User: The target is the DUF1257 domain-containing protein from Anaerolineaceae.

Target sequence: MSHFSRIQTELMEKEYLLLALKDLGIEYQEGELTIQGFAGTTMPVEIRIPLKFSFDIGFRKGNNGYELVADWYGVRGLNRYQFLKKLKQRYAYHVTRAKLEKQGFALVEEEVKETGQIRLLLRRMQ

Starting nanobody, numbered sequentially along the chain: EVQLQESGGGLVQAGGSLRLSCAASGSSISGGLVGWYRQAPGKQREVVAVIYGLDNPFYVDSVKGRFTISRDNAKNTVYLQMNSLKPEDTAVYYCNVDFFNAGGPEEWGKGTLVTVSS

A model of the two together, with the target as the first chain:
């Protein structure tokens, strides 16, 4: 029996998922692929992330967005909670940018003078 | 399938504050891009603020530092805290949710009027 675990992400669109992976500097492969687990078990994925000295991880389309899948006992060098947190942040950026650019807005960075923090603002492009 | 209902609009003096609420029913908005738009008389509807998830808000320049969008997924509700209101903020404010390709259509509320007097 495989020990594959599937984590729901609610990330609905492949395009923005891939852009998020690129932002994080993560190499990936796309297609009708598989990842492997213990005892030669396999799981089909649409996106495979090869990891050094580790089982690979992947994404597959589920009923409520993409699922992050792996045989986690064999995954090394990745904190899945931090990975998903960063991935979701980049996904949100790309999804928001895409919708608002179609409406004639661009995202620009502006420093909040009271706190020194950087925030993203929408500016009408024309 | 999602139905949106705004509340919290009204008449307020310049410099004042209002908090708009958008209650969603039918389905969860947690996977959607949620936002507030406004339309002043004789003008095009414009984006005011959008939020994806709980901590990724974006704002139009004219409301920077004055408005705050937030959401409470447990209550299936989105908020817009509007501070330091100006007469030019007078508009009908609309709530919107978009699920993109997820098969959910973009949904709009019916709007709530905000009038800021000088």

Expert: All structures and changes in binding discussed here are predictions, not measurements.

User: In the binder's CDR3, Asn96 hydrogen-bonds to target Lys99. What does N96G do?

Expert: Predicted affinity is lower, so the starting design remains the incumbent. The variant has no reliable pose, though glycine cannot supply that side-chain hydrogen bond and may also loosen the loop.

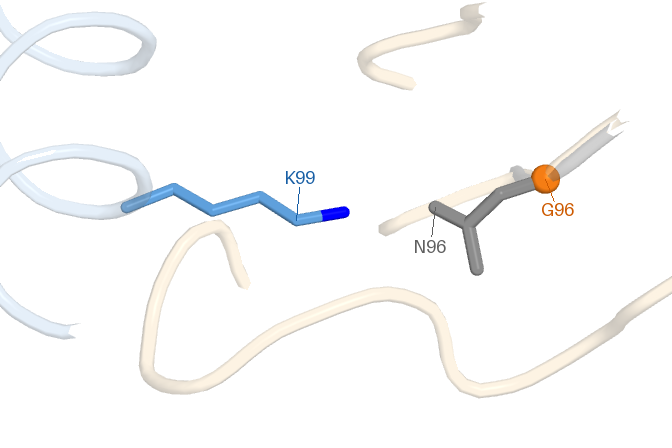
N96G laid onto the earlier pose near target Lys99, with the old side chain gray, the new residue orange and the target blue. These views use one predicted model apiece and draw its polar contacts as dashes; the text follows the consensus of the predictions, so the two can differ.

User: And Y52F, in CDR2? Tyr52 rests against target Tyr91, Ala92 and Val95.

Expert: The modelled interaction gets stronger, and the edit is kept. Phe52 touches target Leu11, Tyr91 and Ala92. This largely nonpolar patch probably suits a ring with no hydroxyl to bury.

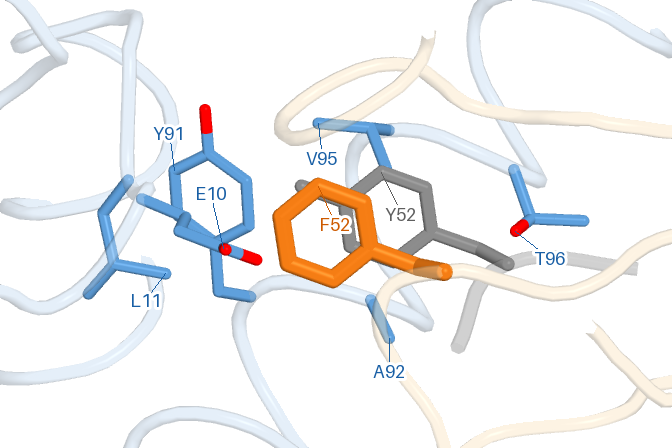
Y52F with target Leu11, Tyr91, Ala92 and Val95.

User: Leu54, also in CDR2, has no consistent target contact. How does L54Q fare?

Expert: It is far superior by the score and joins the incumbent. Gln54 has no consistent partner either, so its contacts don't explain the gain. Elsewhere, binder Glu46 replaces Gln44 as the partner of target Arg124, forming a salt bridge, while binder Val47 and Val50 pick up target Leu122 and Leu100.

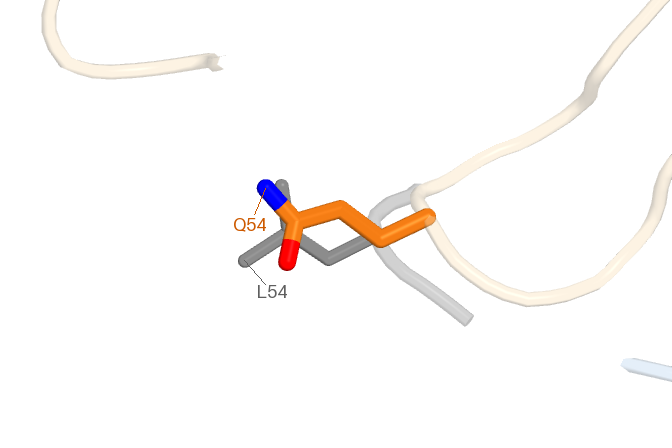
L54Q, with no target residue near enough to draw.

User: What about P57T? This CDR2 proline also lacks a regular partner.

Expert: Predicted affinity is much lower, and the edit is dropped. Thr57 makes backbone hydrogen bonds with target Ile118 and Leu120, but the binder shifts, and its Val47 and Val50 lose target Leu122 and Leu100. The new pairing may not repay the lost packing.

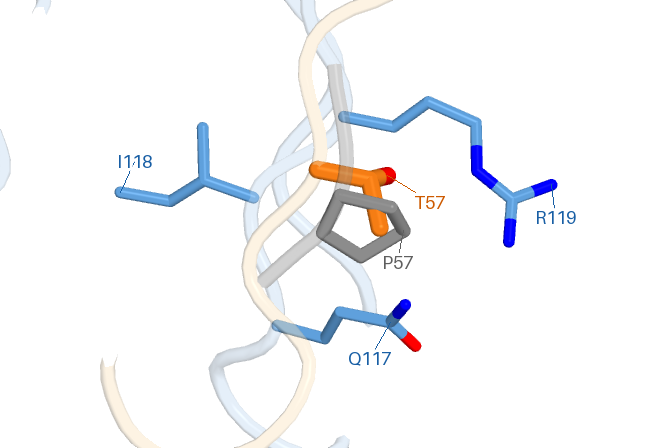
P57T near target Gln117, Ile118 and Arg119, with the old binder laid onto the new pose.

User: How about G53I/N56V/A102L? In CDR2, Gly53 grazes target Glu10, and Asn56 lies against target Gln89 and Ala92. Ala102 in CDR3 has no lasting contact.

Expert: By the model, this variant is much less likely to bind, so the incumbent stands. Leu102 reaches target Met12, but Ile53 only skims target Lys88 and Ala92, as Val56 does Ile118 and Leu120. Binder Ser30, Val47 and Phe52 lose contacts, which may matter, but no single edit can be blamed.

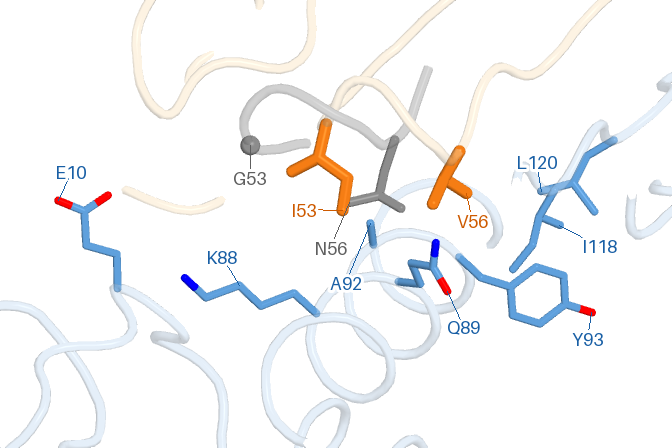
G53I and N56V with target Lys88, Ala92, Ile118 and Leu120.

User: And L33Q/F58Y/N101H? Leu33 in CDR1 touches target Lys99, and Asn101 in CDR3 hydrogen-bonds to target Glu13. Phe58 in CDR2 sits among target Ala92, Thr96, Leu107, Leu120 and Leu122.

Expert: The modelled interaction gets far weaker, and nothing is kept. No dependable pose emerges. Added polarity at binder positions 33 and 58 could spoil packing, though the edits aren't separated.

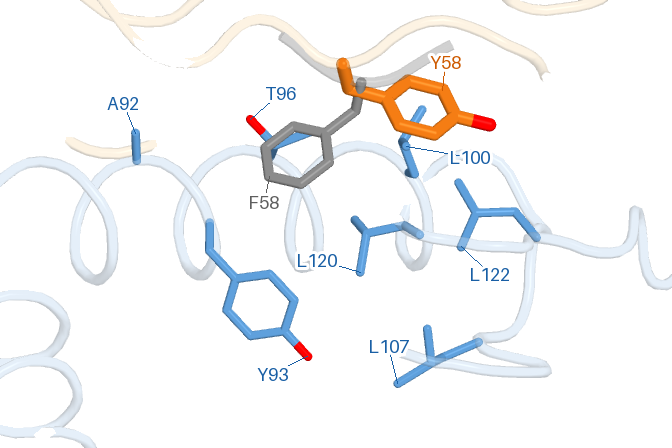
F58Y among target Thr96, Leu107, Leu120 and Leu122.

User: What of G53I/P57T/F58A? Binder Gly53 brushes target Glu10, Pro57 has no regular partner, and Phe58 lies against the target's leucine patch.

Expert: Predicted affinity is higher, and all three edits carry forward. The pose shifts: Ile53 meets target Lys88, Thr57 pairs with the backbone of target Ile118 and Leu120, and Ala58 touches target Leu120 and Leu122. Since P57T alone does poorly, its companions matter. Perhaps a smaller residue 58 lets CDR2 settle along the target strand.

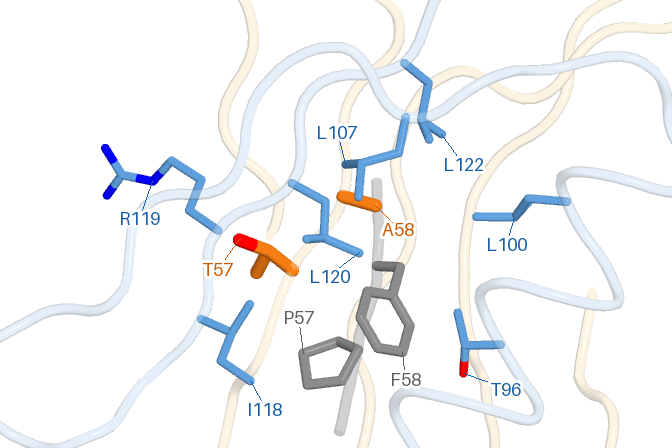
P57T and F58A with target Ile118, Leu120 and Leu122.

User: Binder Ala102 now contacts target Glu10 and Met12. What happens with A102L alone?

Expert: The variant is inferior by the score, so alanine stays. Leu102 retains target Glu10 but loses Met12, suggesting that the extra bulk fits poorly.

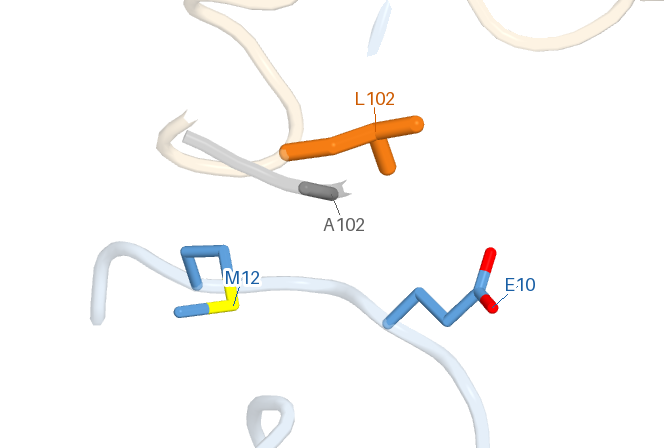
A102L beside target Glu10 and Met12.

User: And F52G/Y59L, in CDR2? Phe52 now touches target Ala92, Tyr93 and Thr96. Tyr59 leans on target Arg119 and pairs with the backbone of Leu120 and Leu122.

Expert: Binding is far less likely by the model, and both edits are dropped. Leu59 preserves the backbone bonds but loses target Arg119, while Gly52 holds no contact. Losing either aromatic ring could be responsible.

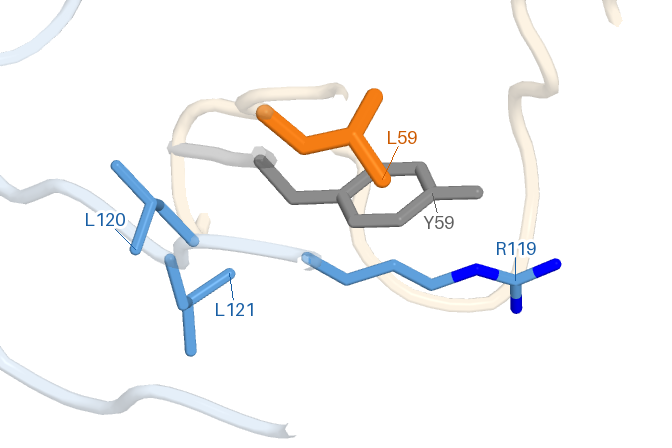
Y59L with target Arg119, Leu120 and Leu121.

User: How does F52T/A58L/N101V compare? Binder Phe52 lies on the target helix, Ala58 meets target Leu120 and Leu122, and Asn101 just reaches target Met12 and Glu13.

Expert: It is far inferior by the score, leaving the incumbent unchanged. The model cannot place it reliably. Lost ring packing at 52 or crowding at 58 is plausible, but neither is isolated.

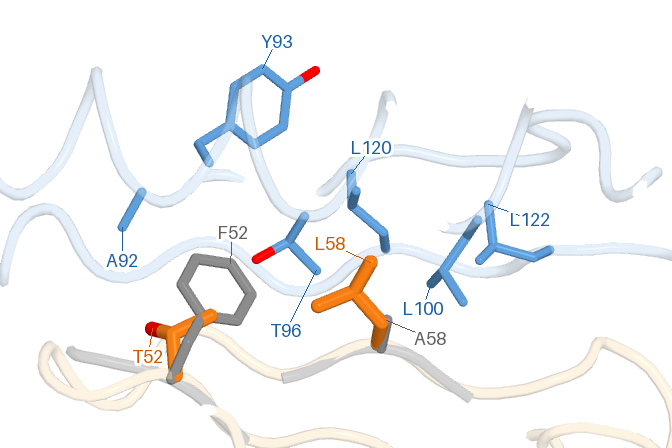
F52T and A58L with target Ala92, Tyr93, Thr96, Leu120 and Leu122.

User: What about A58F/A102I? These alanines touch the target at Leu120 and Leu122, and at Glu10 and Met12, respectively.

Expert: Predicted affinity is much lower, so both alanines remain. There is no trustworthy pose. Phe58, tolerated earlier, may not fit alongside Thr57, although Ile102 could also contribute.

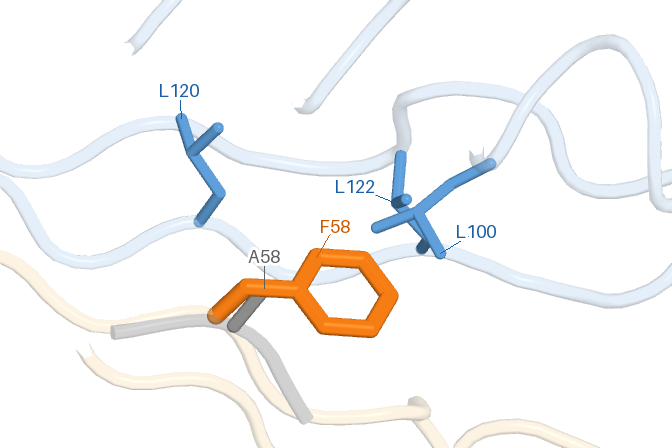
A58F with target Leu100, Leu120 and Leu122.

User: Binder Leu33 now rests on target Thr96 and Lys99. What does L33V do?

Expert: The modelled interaction gets much weaker, and leucine stays. Val33 only grazes target Ala92 and Thr96, and binder residues 52 to 54 lose contacts too. Valine is probably too short to sit firmly on the helix.

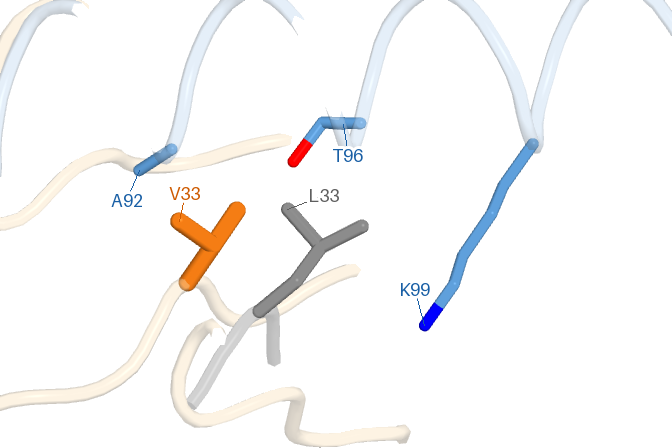
L33V with target Ala92, Thr96 and Lys99.

User: And N56V/E106V? Asn56 hydrogen-bonds to target Gln89 and the Ile118 backbone, while Glu106 in CDR3 forms a salt bridge with target Lys99.

Expert: This variant is more likely to bind, by the model, and becomes the incumbent. Val56 nestles against target Ala92 and Ile118, Val106 has no stable contact, and binder Val50 regains target Leu100. Nonpolar packing may outweigh the lost polar bonds in this pose. N56V also appears in an earlier losing combination, however, and neither edit can take sole credit.

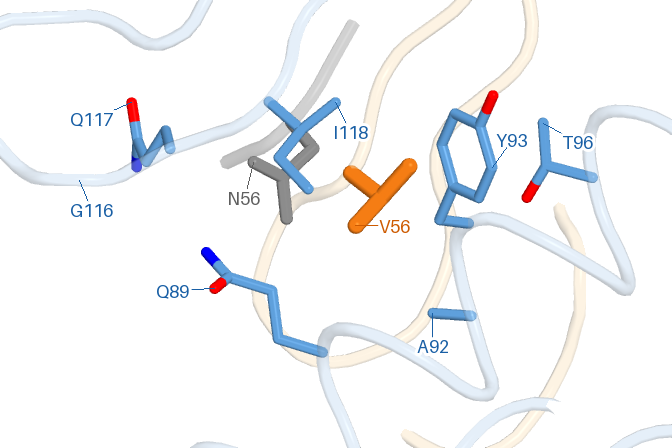
N56V with target Gln89, Ala92 and Ile118.

User: Phe100 in CDR3 touches target Met12, Val95 and Lys99. How does F100M fare?

Expert: Predicted affinity is about the same, and the incumbent stays. Met100 keeps only target Val95, so that hydrophobic contact may be enough.

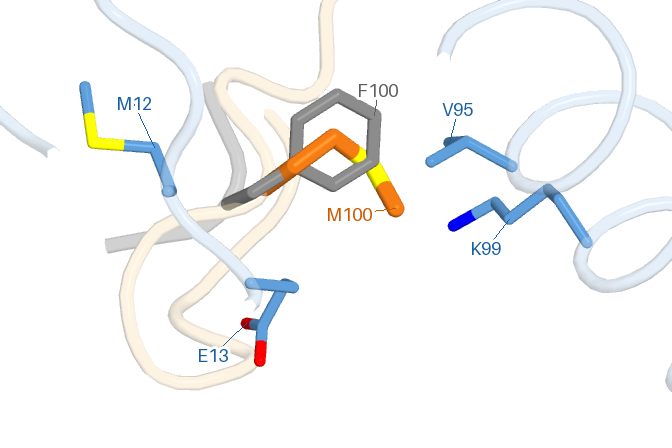
F100M with target Met12, Val95 and Lys99.

User: What about Y59P? Binder Tyr59 still contacts target Arg119 and the backbone of Leu120 and Leu122.

Expert: By the score it is far inferior, so tyrosine stays. Pro59 keeps target Arg119 and Leu122 but loses the hydrogen bond to Leu120. Proline has no backbone NH to donate, which likely interrupts the strand pairing.

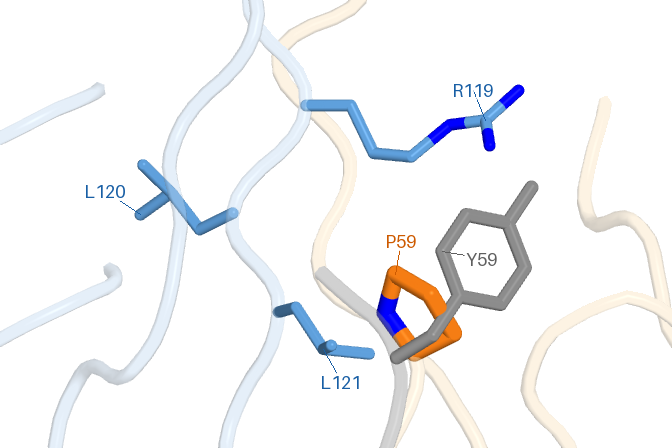
Y59P with target Arg119, Leu120 and Leu121.

User: Which design is best overall?

Expert: The one carrying Y52F/G53I/L54Q/N56V/P57T/F58A/E106V. Its predicted affinity is far higher than the starting design's, and its interface is modelled with confidence.

Final sequence: EVQLQESGGGLVQAGGSLRLSCAASGSSISGGLVGWYRQAPGKQREVVAVIFIQDVTAYVDSVKGRFTISRDNAKNTVYLQMNSLKPEDTAVYYCNVDFFNAGGPVEWGKGTLVTVSS

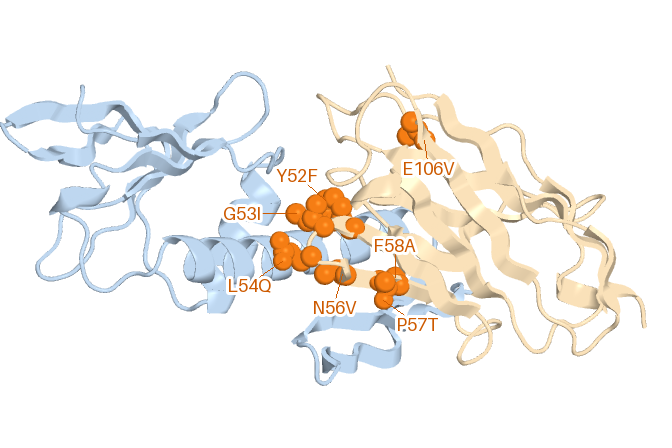
The final complex, with the target pale blue, the binder pale orange and the changed side chains as orange spheres.

User: What does this target want from a binder?

Expert: The predictions favor pairing with the target's strand: binder Thr57, Tyr59 and Asp61 make backbone hydrogen bonds along target Ile118, Leu120 and Leu122. This appears to work best with a small side chain at 58. Complementary charges flank it, with binder Glu46, Asp61 and Lys64 meeting target Arg124, Arg123 and Glu109, though no edit tests those pairs.

Against the target helix, they favor hydrophobic side chains: leucine's reach at 33, phenylalanine at 52, and phenylalanine or methionine at 100. Binder Ile53 and Val56 fit that pattern but are supported only in combinations, while position 54 prefers polar glutamine to leucine.

They argue against proline at 59, valine at 33, glycine at 96 and leucine at 102. Less certainly, because the evidence comes from combined edits, they also disfavor removing the ring at 52 or placing a bulky residue 58 beside Thr57.